# Editing a minibinder against a LEA-2 domain protein

The target is the late embryogenesis abundant protein LEA-2 subgroup domain-containing protein from an Anaerolineae bacterium.

Target sequence: MVNQYLSTYSVVMKTSIEIEVVDIELGPNEPLLNLSVRVFNPTSKDMTLDRIEFDVKLNSRFMQHQVLQSIPAASPGSFVTFNRAISLPKDRMFTIEEAARDGSWEWTVSGSGHVETMFGETLLRFKSDSTCEPQVG

Starting binder: MWDKVVELLEEHRDEYGPEDPSEAIKEIARIVEEADDERFRENLEDILTISSPENMVHAARSLREEAEEEAQ

The predicted pose of the binder on its target:
């Protein structure tokens, strides 16, 4: 009984979360950042994260904090992939302009997925790096 | 050094009253002026460009976490 529970908890801790910036929309409105989210469920049962909470950085500078809810369930031993759009505050436009001048577009998304286990709420930490520049109009 | 900054930014976020700027922000300004570490000063100055008090806290907590990881 106890070994089964510990083994199950150990497997849940192998969950992987990856969030990549796949598109940036720069218009007259606040910038929109399009994210691709991928969650791997290593367990033998359907997995649904309660939420994913993270920070977004561009070139190591803070851009936005976000919480994603309504996470699609991942089947046993499978990935679920879905897209989300988030806005960036207008006060971050200076950092975007600096990125354009420098030609550097390195995004980092880091945080935690929250899942309920028999031992309570568990944090599944992640960090994802990606490169993505806005399309020139 | 980030511990004190985070505490002050949390106070700023939670502050209720007519004073502008808050006492917490005035203290952070003193910390910026007295900082010897250029990287710390530049990062703190960047945080002060953020309009959202909530986002100031998130940014400072992220820098605290990075500093803790580098110390390990």
């Amino acid at each position: 009984m106890v070994n089964q529970y510990l083994s199950t908890y150990s497997v849940v801790m192998k969950t992987s979360i990856e969030i990549e910036v796949v598109d940036i929309e720069l218009g007259p409105n606040e910038p929109l950042l399009n994210l691709s989210v991928r969650v791997f469920n290593p367990t033998s049962k359907d997995m649904t994260l309660d939420r994913i909470e993270f920070d977004v950085k561009l070139n190591s500078r803070f851009m936005q904090h976000q919480v994603l809810q309504s996470i699609p369930a991942a089947s046993p031993g499978s990935f679920v992939t879905f897209n989300r759009a988030i806005s960036l505050p207008k006060d971050r436009m200076f950092t975007i302009e600096e990125a354009a001048r420098d030609g550097s577009w390195e995004w980092t998304v880091s945080g935690s997925g929250h899942v309920e286990t028999m031992f309570g709420e568990t944090l599944l930490r992640f960090k994802s790096d990606s490169t993505c520049e806005p399309q020139v109009g | 050094m980030w511990d004190k900054v985070v505490e002050l930014l949390e106070e700023h976020r939670d502050e209720y009253g007519p004073e502008d700027p808050s006492e917490a922000i005035k203290e952070i300004a003193r910390i910026v002026e007295e900082a010897d570490d250029e990287r710390f000063r530049e990062n703190l100055e960047d945080i002060l460009t953020i309009s959202s008090p909530e986002n100031m806290v998130h940014a400072a907590r992220s820098l605290r976490e990075e500093a803790e990881e580098e110390a390990q």

Every structure here, and every judgment that an edit strengthens, weakens or maintains binding, comes from computation rather than measurement.

## Trial 1: D46E, T49Q, S62D

What happens when two helix 3 side chains lengthen and position 62 in helix 4 turns acidic? The variant is predicted to bind far worse, with no reliable placement on the target. The binder's Asp46 originally forms salt bridges with target Arg61 and Arg92, Thr49 hydrogen-bonds to Arg92, and Ser62 to target Lys57. The replacements could make similar bonds, so length or geometry may be the problem. The starting binder remains the working design.

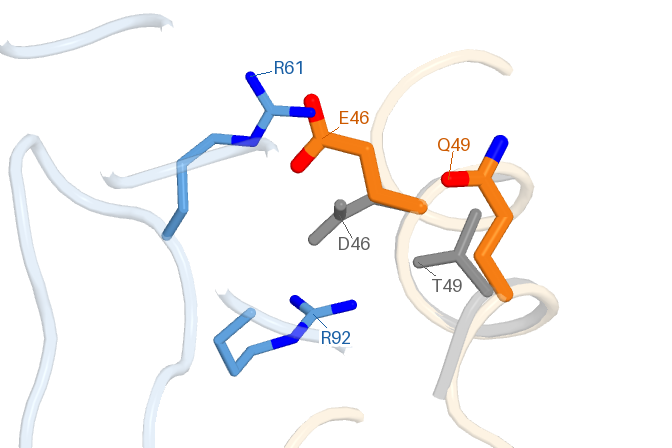
T49Q and D46E, overlaid on the earlier pose, by target Arg61 and Arg92, with old side chains gray, new ones orange and target residues blue. Here and below, any dashes link polar atoms that lie close in one sampled model; only those that persist from model to model count as bonds in the text.

## Trial 2: D46R, N55R, A59G

How do two arginines and a glycine fare? They rank far lower, leave the pose uncertain and are dropped. Arg46 would put a positive charge beside the target's arginines. In helix 4, binder Asn55 and Ala59 originally rest against target Phe62, with Asn55 also hydrogen-bonding to target Gln64. Glycine removes packing surface and tends to loosen helices, so several causes are plausible.

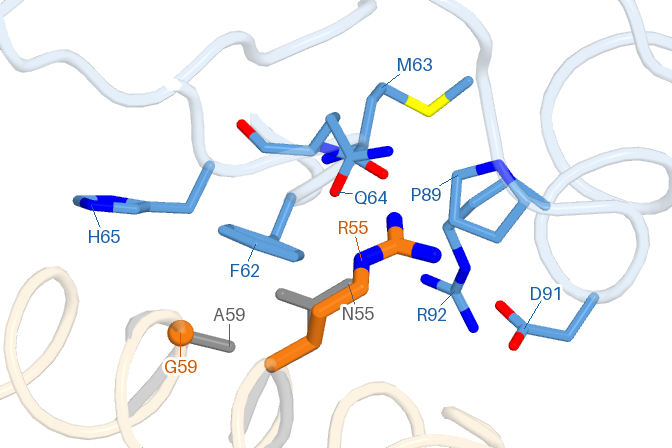
N55R and A59G, overlaid on the earlier pose, near target Phe62, Gln64 and His65.

## Trial 3: I25K, I50M

What comes of lysine in helix 2 and methionine in the loop after helix 3? The pair is computed to be favorable and enters the working design. Binder Ile50 lies against target Phe62, while the longer, flexible Met50 reaches both Phe62 and Arg92. That could explain the gain, though I25K may contribute despite neither residue at 25 making lasting contact with the target.

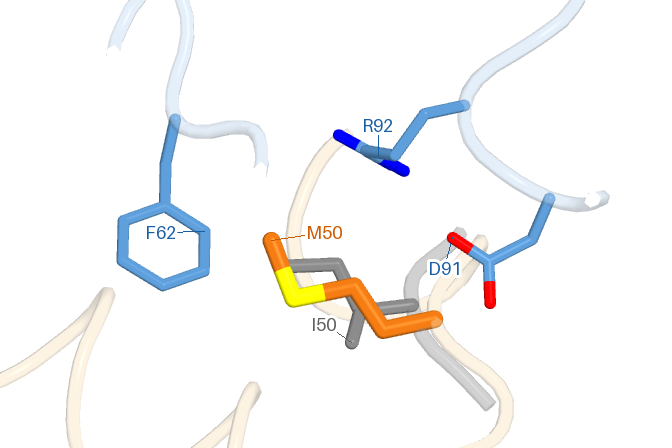
I50M with target Phe62, Asp91 and Arg92.

## Trial 4: M50A, S51A, E66A

What if two loop residues and one in helix 4 become alanine? The predicted effect is strongly negative, with no dependable pose, and the edits are discarded. They remove the bulk of binder Met50, the Ser51 hydroxyl that hydrogen-bonds to target Asp91, and the charge that pairs Glu66 with target Lys57. Which loss matters most is unresolved.

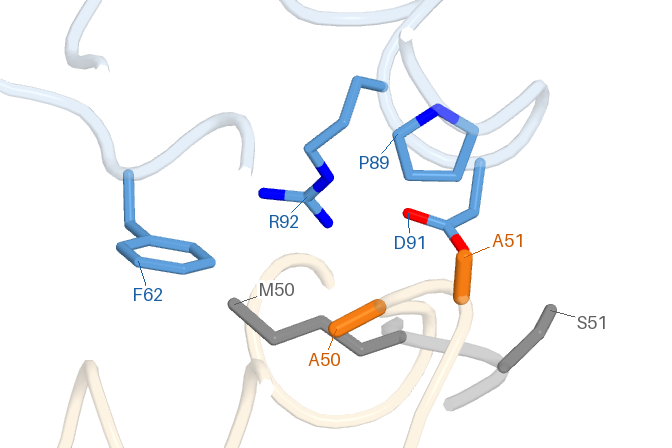
M50A and S51A, overlaid on the earlier pose, near target Phe62, Asp91 and Arg92.

## Trial 5: T49S, H58R, L63F

How does a smaller residue in helix 3 combine with two larger ones in helix 4? The variant is predicted to bind better and becomes the working design. Binder Ser49 keeps the hydrogen bond to target Arg92. Arg58, like the histidine before it, lies against target Phe62 and His65 and hydrogen-bonds to the latter. Where Leu63 has no consistent contact, Phe63 meets target Lys57 and Phe62, plausibly adding buried surface.

The surroundings shift too. Binder Asp46 settles against Arg61 and bonds to the backbone of Phe62, and Ser62 gains a hydrogen bond to target Asp55. Binder Asn55 loses its hold on Phe62 and Gln64, and Glu66 loses its salt bridge. No single edit can be credited.

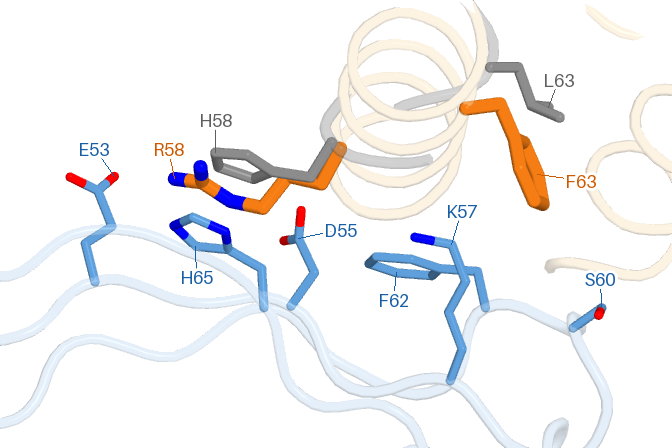
H58R and L63F with target Lys57, Phe62 and His65.

## Trial 6: M50F, R58V, E65M

What do hydrophobic replacements in the loop and helix 4 bring? They are computed to be highly unfavorable, give no trustworthy pose and are not kept. Phenylalanine may be too rigid for binder Met50's place beside target Phe62 and Arg92, and Val58 cannot offer a side-chain hydrogen bond to target His65. Met65 gives up a salt bridge with target Arg125, though it also removes a negative charge near target Asp55.

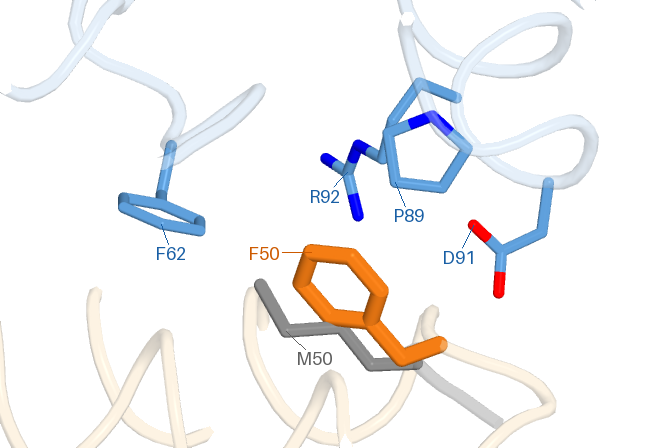
M50F with target Phe62, Pro89, Asp91 and Arg92.

## Trial 7: E42A, E66R, E69A

What follows from replacing three glutamates across helices 3 and 4? The variant ranks much lower, cannot be placed with confidence and is set aside. Binder Glu42 and Glu66 only graze target Arg61 and Lys57, respectively, while Glu69 forms a salt bridge with Arg125. All three partners are positive, so removing acids and adding arginine probably spoils the charge match.

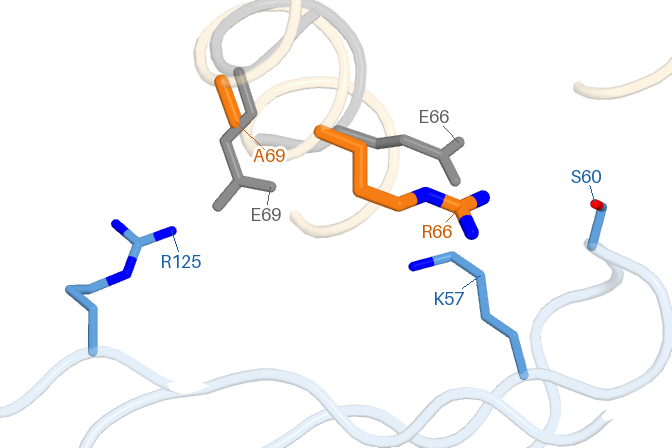
E66R and E69A, overlaid on the earlier pose, near target Lys57 and Arg125.

## Trial 8: R58K, A59K, E66D

How does helix 4 respond to two lysines and a shorter acid? The set is predicted to be severely deleterious, with an unresolved pose, and is dropped. Lysine lacks the flat end of binder Arg58, which may suit the rings of target Phe62 and His65. Lys59 brings bulk and charge where alanine meets Phe62, and Asp66 has less reach toward target Lys57.

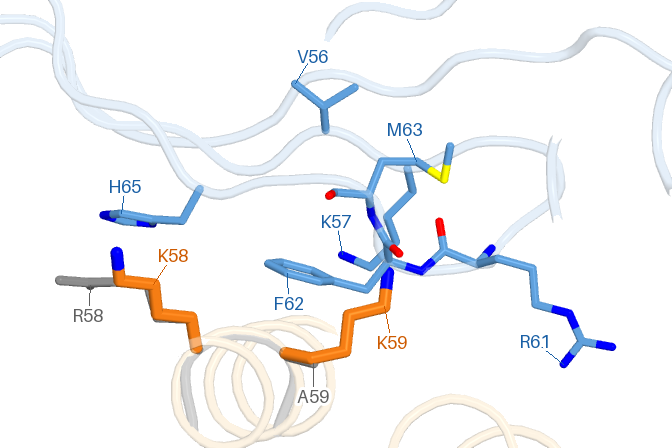
R58K and A59K, overlaid on the earlier pose, near target Phe62 and His65.

## Trial 9: D46Y, M50E, A59W

What about aromatic rings in both helices and an acid in the loop? Predicted binding is far worse, no convincing pose emerges, and the working design stands. Tyr46 forfeits the binder's salt bridge to target Arg92, Glu50 puts charge beside target Phe62, and Trp59 probably crowds that same ring.

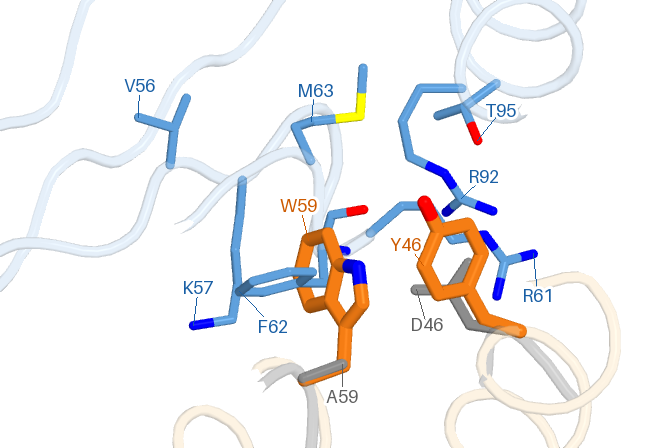
A59W and D46Y, overlaid on the earlier pose, near target Arg61, Phe62 and Arg92.

## Trial 10: E42D, S49A, E69S

What is the effect of trimming three helical side chains? It is predicted to be strongly negative, and the edits are discarded. Here a pose remains to inspect. Binder Asp42 still brushes target Arg61, but Ala49 loses the hydrogen bond to Arg92 and Ser69 loses the salt bridge to Arg125. Binder Arg58 also stops hydrogen-bonding to target His65. These polar losses likely account for the decline.

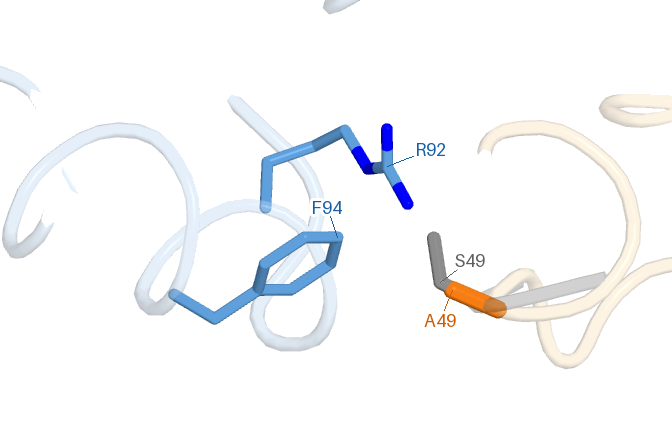
S49A with target Arg92 and Phe94.

## Trial 11: M50I, S51N, R58H

What if positions 50 and 58 revert while loop position 51 becomes asparagine? The variant ranks higher, and all three edits join the working design. Binder Ile50 makes lighter contact than methionine, skimming target Phe62, Asp91 and Arg92. Asn51 retains only the backbone hydrogen bond to Asp91. His58 stays against target Phe62 and His65 without arginine's hydrogen bond.

Elsewhere, binder Ser49 gains a backbone hydrogen bond to Arg92 and Asn55 returns to the target's Phe62, while Ser62 and Phe63 leave it. The edited residues' own contacts do not explain the gain, which may reflect a better overall fit.

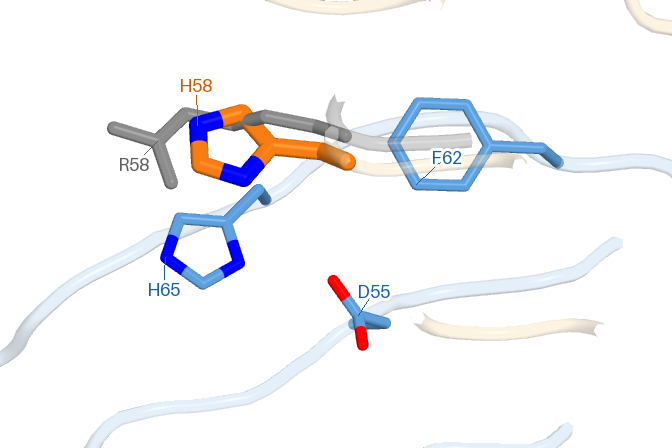
R58H with target Asp55, Phe62 and His65.

## Trial 12: E42D, E65V

How does a shorter acid in helix 3 pair with valine in helix 4? The pair is predicted to be roughly neutral and is not adopted. Binder position 42 goes from grazing target Arg61 to a backbone hydrogen bond with it. Val65 loses the salt bridge to target Arg125 but removes the like charge near target Asp55, so gains and losses may cancel. This suggests E42D alone is not behind the drop in trial 10.

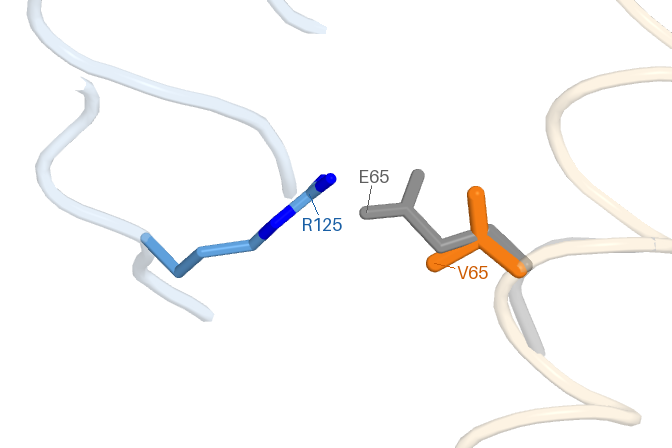
E65V with target Arg125.

## Trial 13: D46P, A59Q

What do proline in helix 3 and glutamine in helix 4 do? They are computed to be very unfavorable, leave the placement in doubt and are dropped. Proline removes the carboxylate with which binder Asp46 engages target Arg92, and may distort the helix. Gln59 probably needs more room than target Phe62 allows.

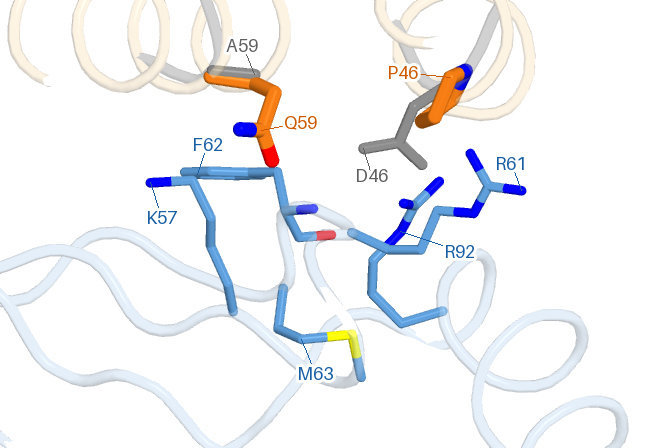
D46P and A59Q, overlaid on the earlier pose, near target Arg61, Phe62 and Arg92.

## Trial 14: N51R, S52R, S62R

How do two arginines in the loop and one in helix 4 fare? The variant is predicted to bind much worse, lacks a credible pose and is not kept. Binder residues 51 and 52 lie by target Asp91, so arginine might seem suitable, but target Arg92 is next door. Likewise, binder Ser62 hydrogen-bonds to both target Asp55 and Lys57, where a long cation could clash or be repelled.

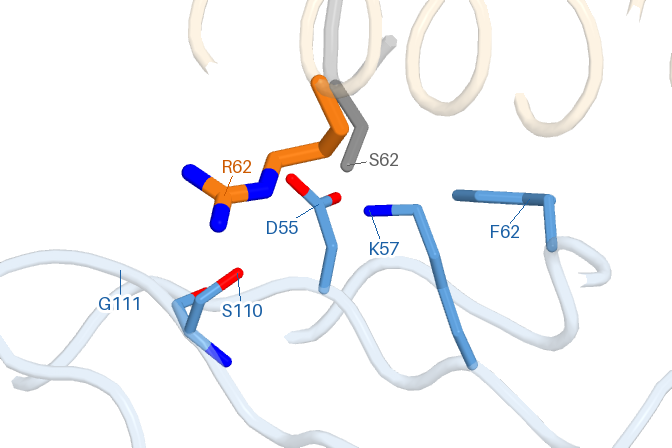
S62R, overlaid on the earlier pose, near target Asp55, Lys57 and Phe62.

## Trial 15: D36E, S49T

What comes of lengthening a loop acid and restoring threonine in helix 3? The variant ranks about level, and the working design stays. Neither residue at binder position 36 engages the target consistently. Thr49 preserves serine's backbone and side-chain hydrogen bonds to target Arg92, suggesting that either small hydroxyl residue serves.

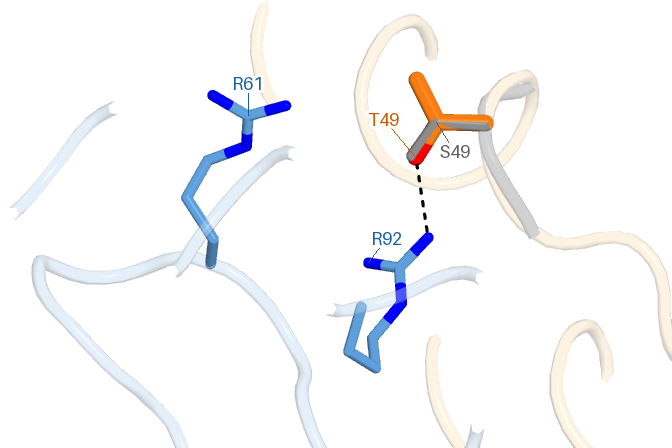
S49T with target Arg61 and Arg92.

## Trial 16: E42Q, A59M, E66Q

What if two helical acids become amides and position 59 becomes methionine? The set is predicted to be highly deleterious, with no reliable pose, and is discarded. Binder Glu42 and Glu66 touch target Arg61 and Lys57 only lightly, though their charges may act at a distance. Met59 is hydrophobic but may be too large against target Phe62.

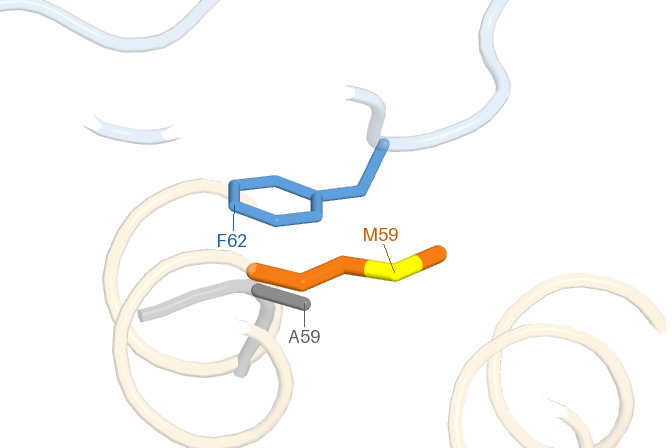
A59M, overlaid on the earlier pose, beside target Phe62.

## Trial 17: D46H, I50W, N51D

How does histidine in helix 3 combine with tryptophan and aspartate in the loop? The variant ranks far lower, its pose is uncertain, and it is dropped. Binder His46 cannot reproduce the salt bridge to target Arg92, Trp50 may crowd target Phe62, and Asp51 would set one acid beside another, target Asp91.

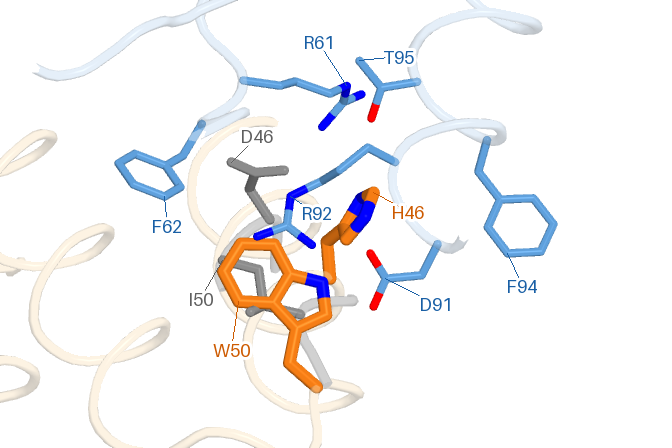
D46H and I50W with target Arg61, Phe62, Asp91 and Arg92.

## What the predictions favor

The best design comes from trial 11 and carries I25K, T49S, S51N and L63F. It is predicted to bind far better than the starting binder, with a confidently modelled interface.

Final binder: MWDKVVELLEEHRDEYGPEDPSEAKKEIARIVEEADDERFRENLEDILSINSPENMVHAARSFREEAEEEAQ

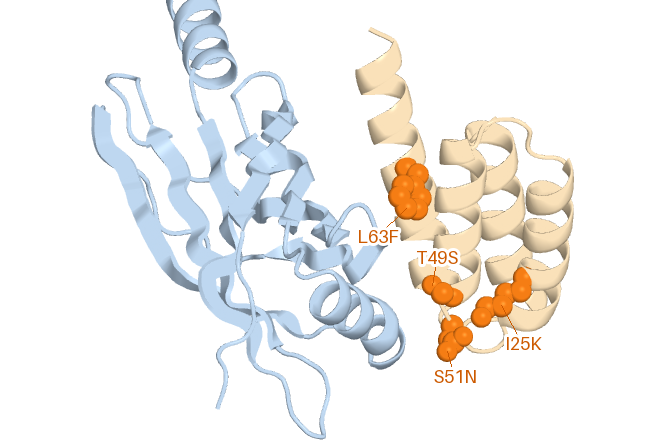
The whole final complex, with the target pale blue, the binder pale orange and side chains that differ from the start as orange spheres.

Because edits always come in groups, preferences at single positions are inferences. Facing target Arg61 and Arg92, the predictions favor aspartate at binder position 46 and serine or threonine at 49. In the loop, they favor isoleucine or methionine at 50 and a small, neutral polar residue at 51, whose backbone bonds to target Asp91.

Around target Phe62, they favor asparagine at binder position 55, histidine or arginine at 58, and alanine at 59. Serine at 62 bridges target Asp55 and Lys57, and phenylalanine at 63 rests against Lys57. Acids at 42, 66 and 69 suit the target's positive charges, while Glu65 appears replaceable despite its salt bridge to Arg125.

The predictions argue against replacing Asp46 or Ala59, since every variant that does so ranks far lower. They also disfavor aromatic or acidic residues at 50, charge at 51 or 62, and new positive charges facing the target's arginines and Lys57.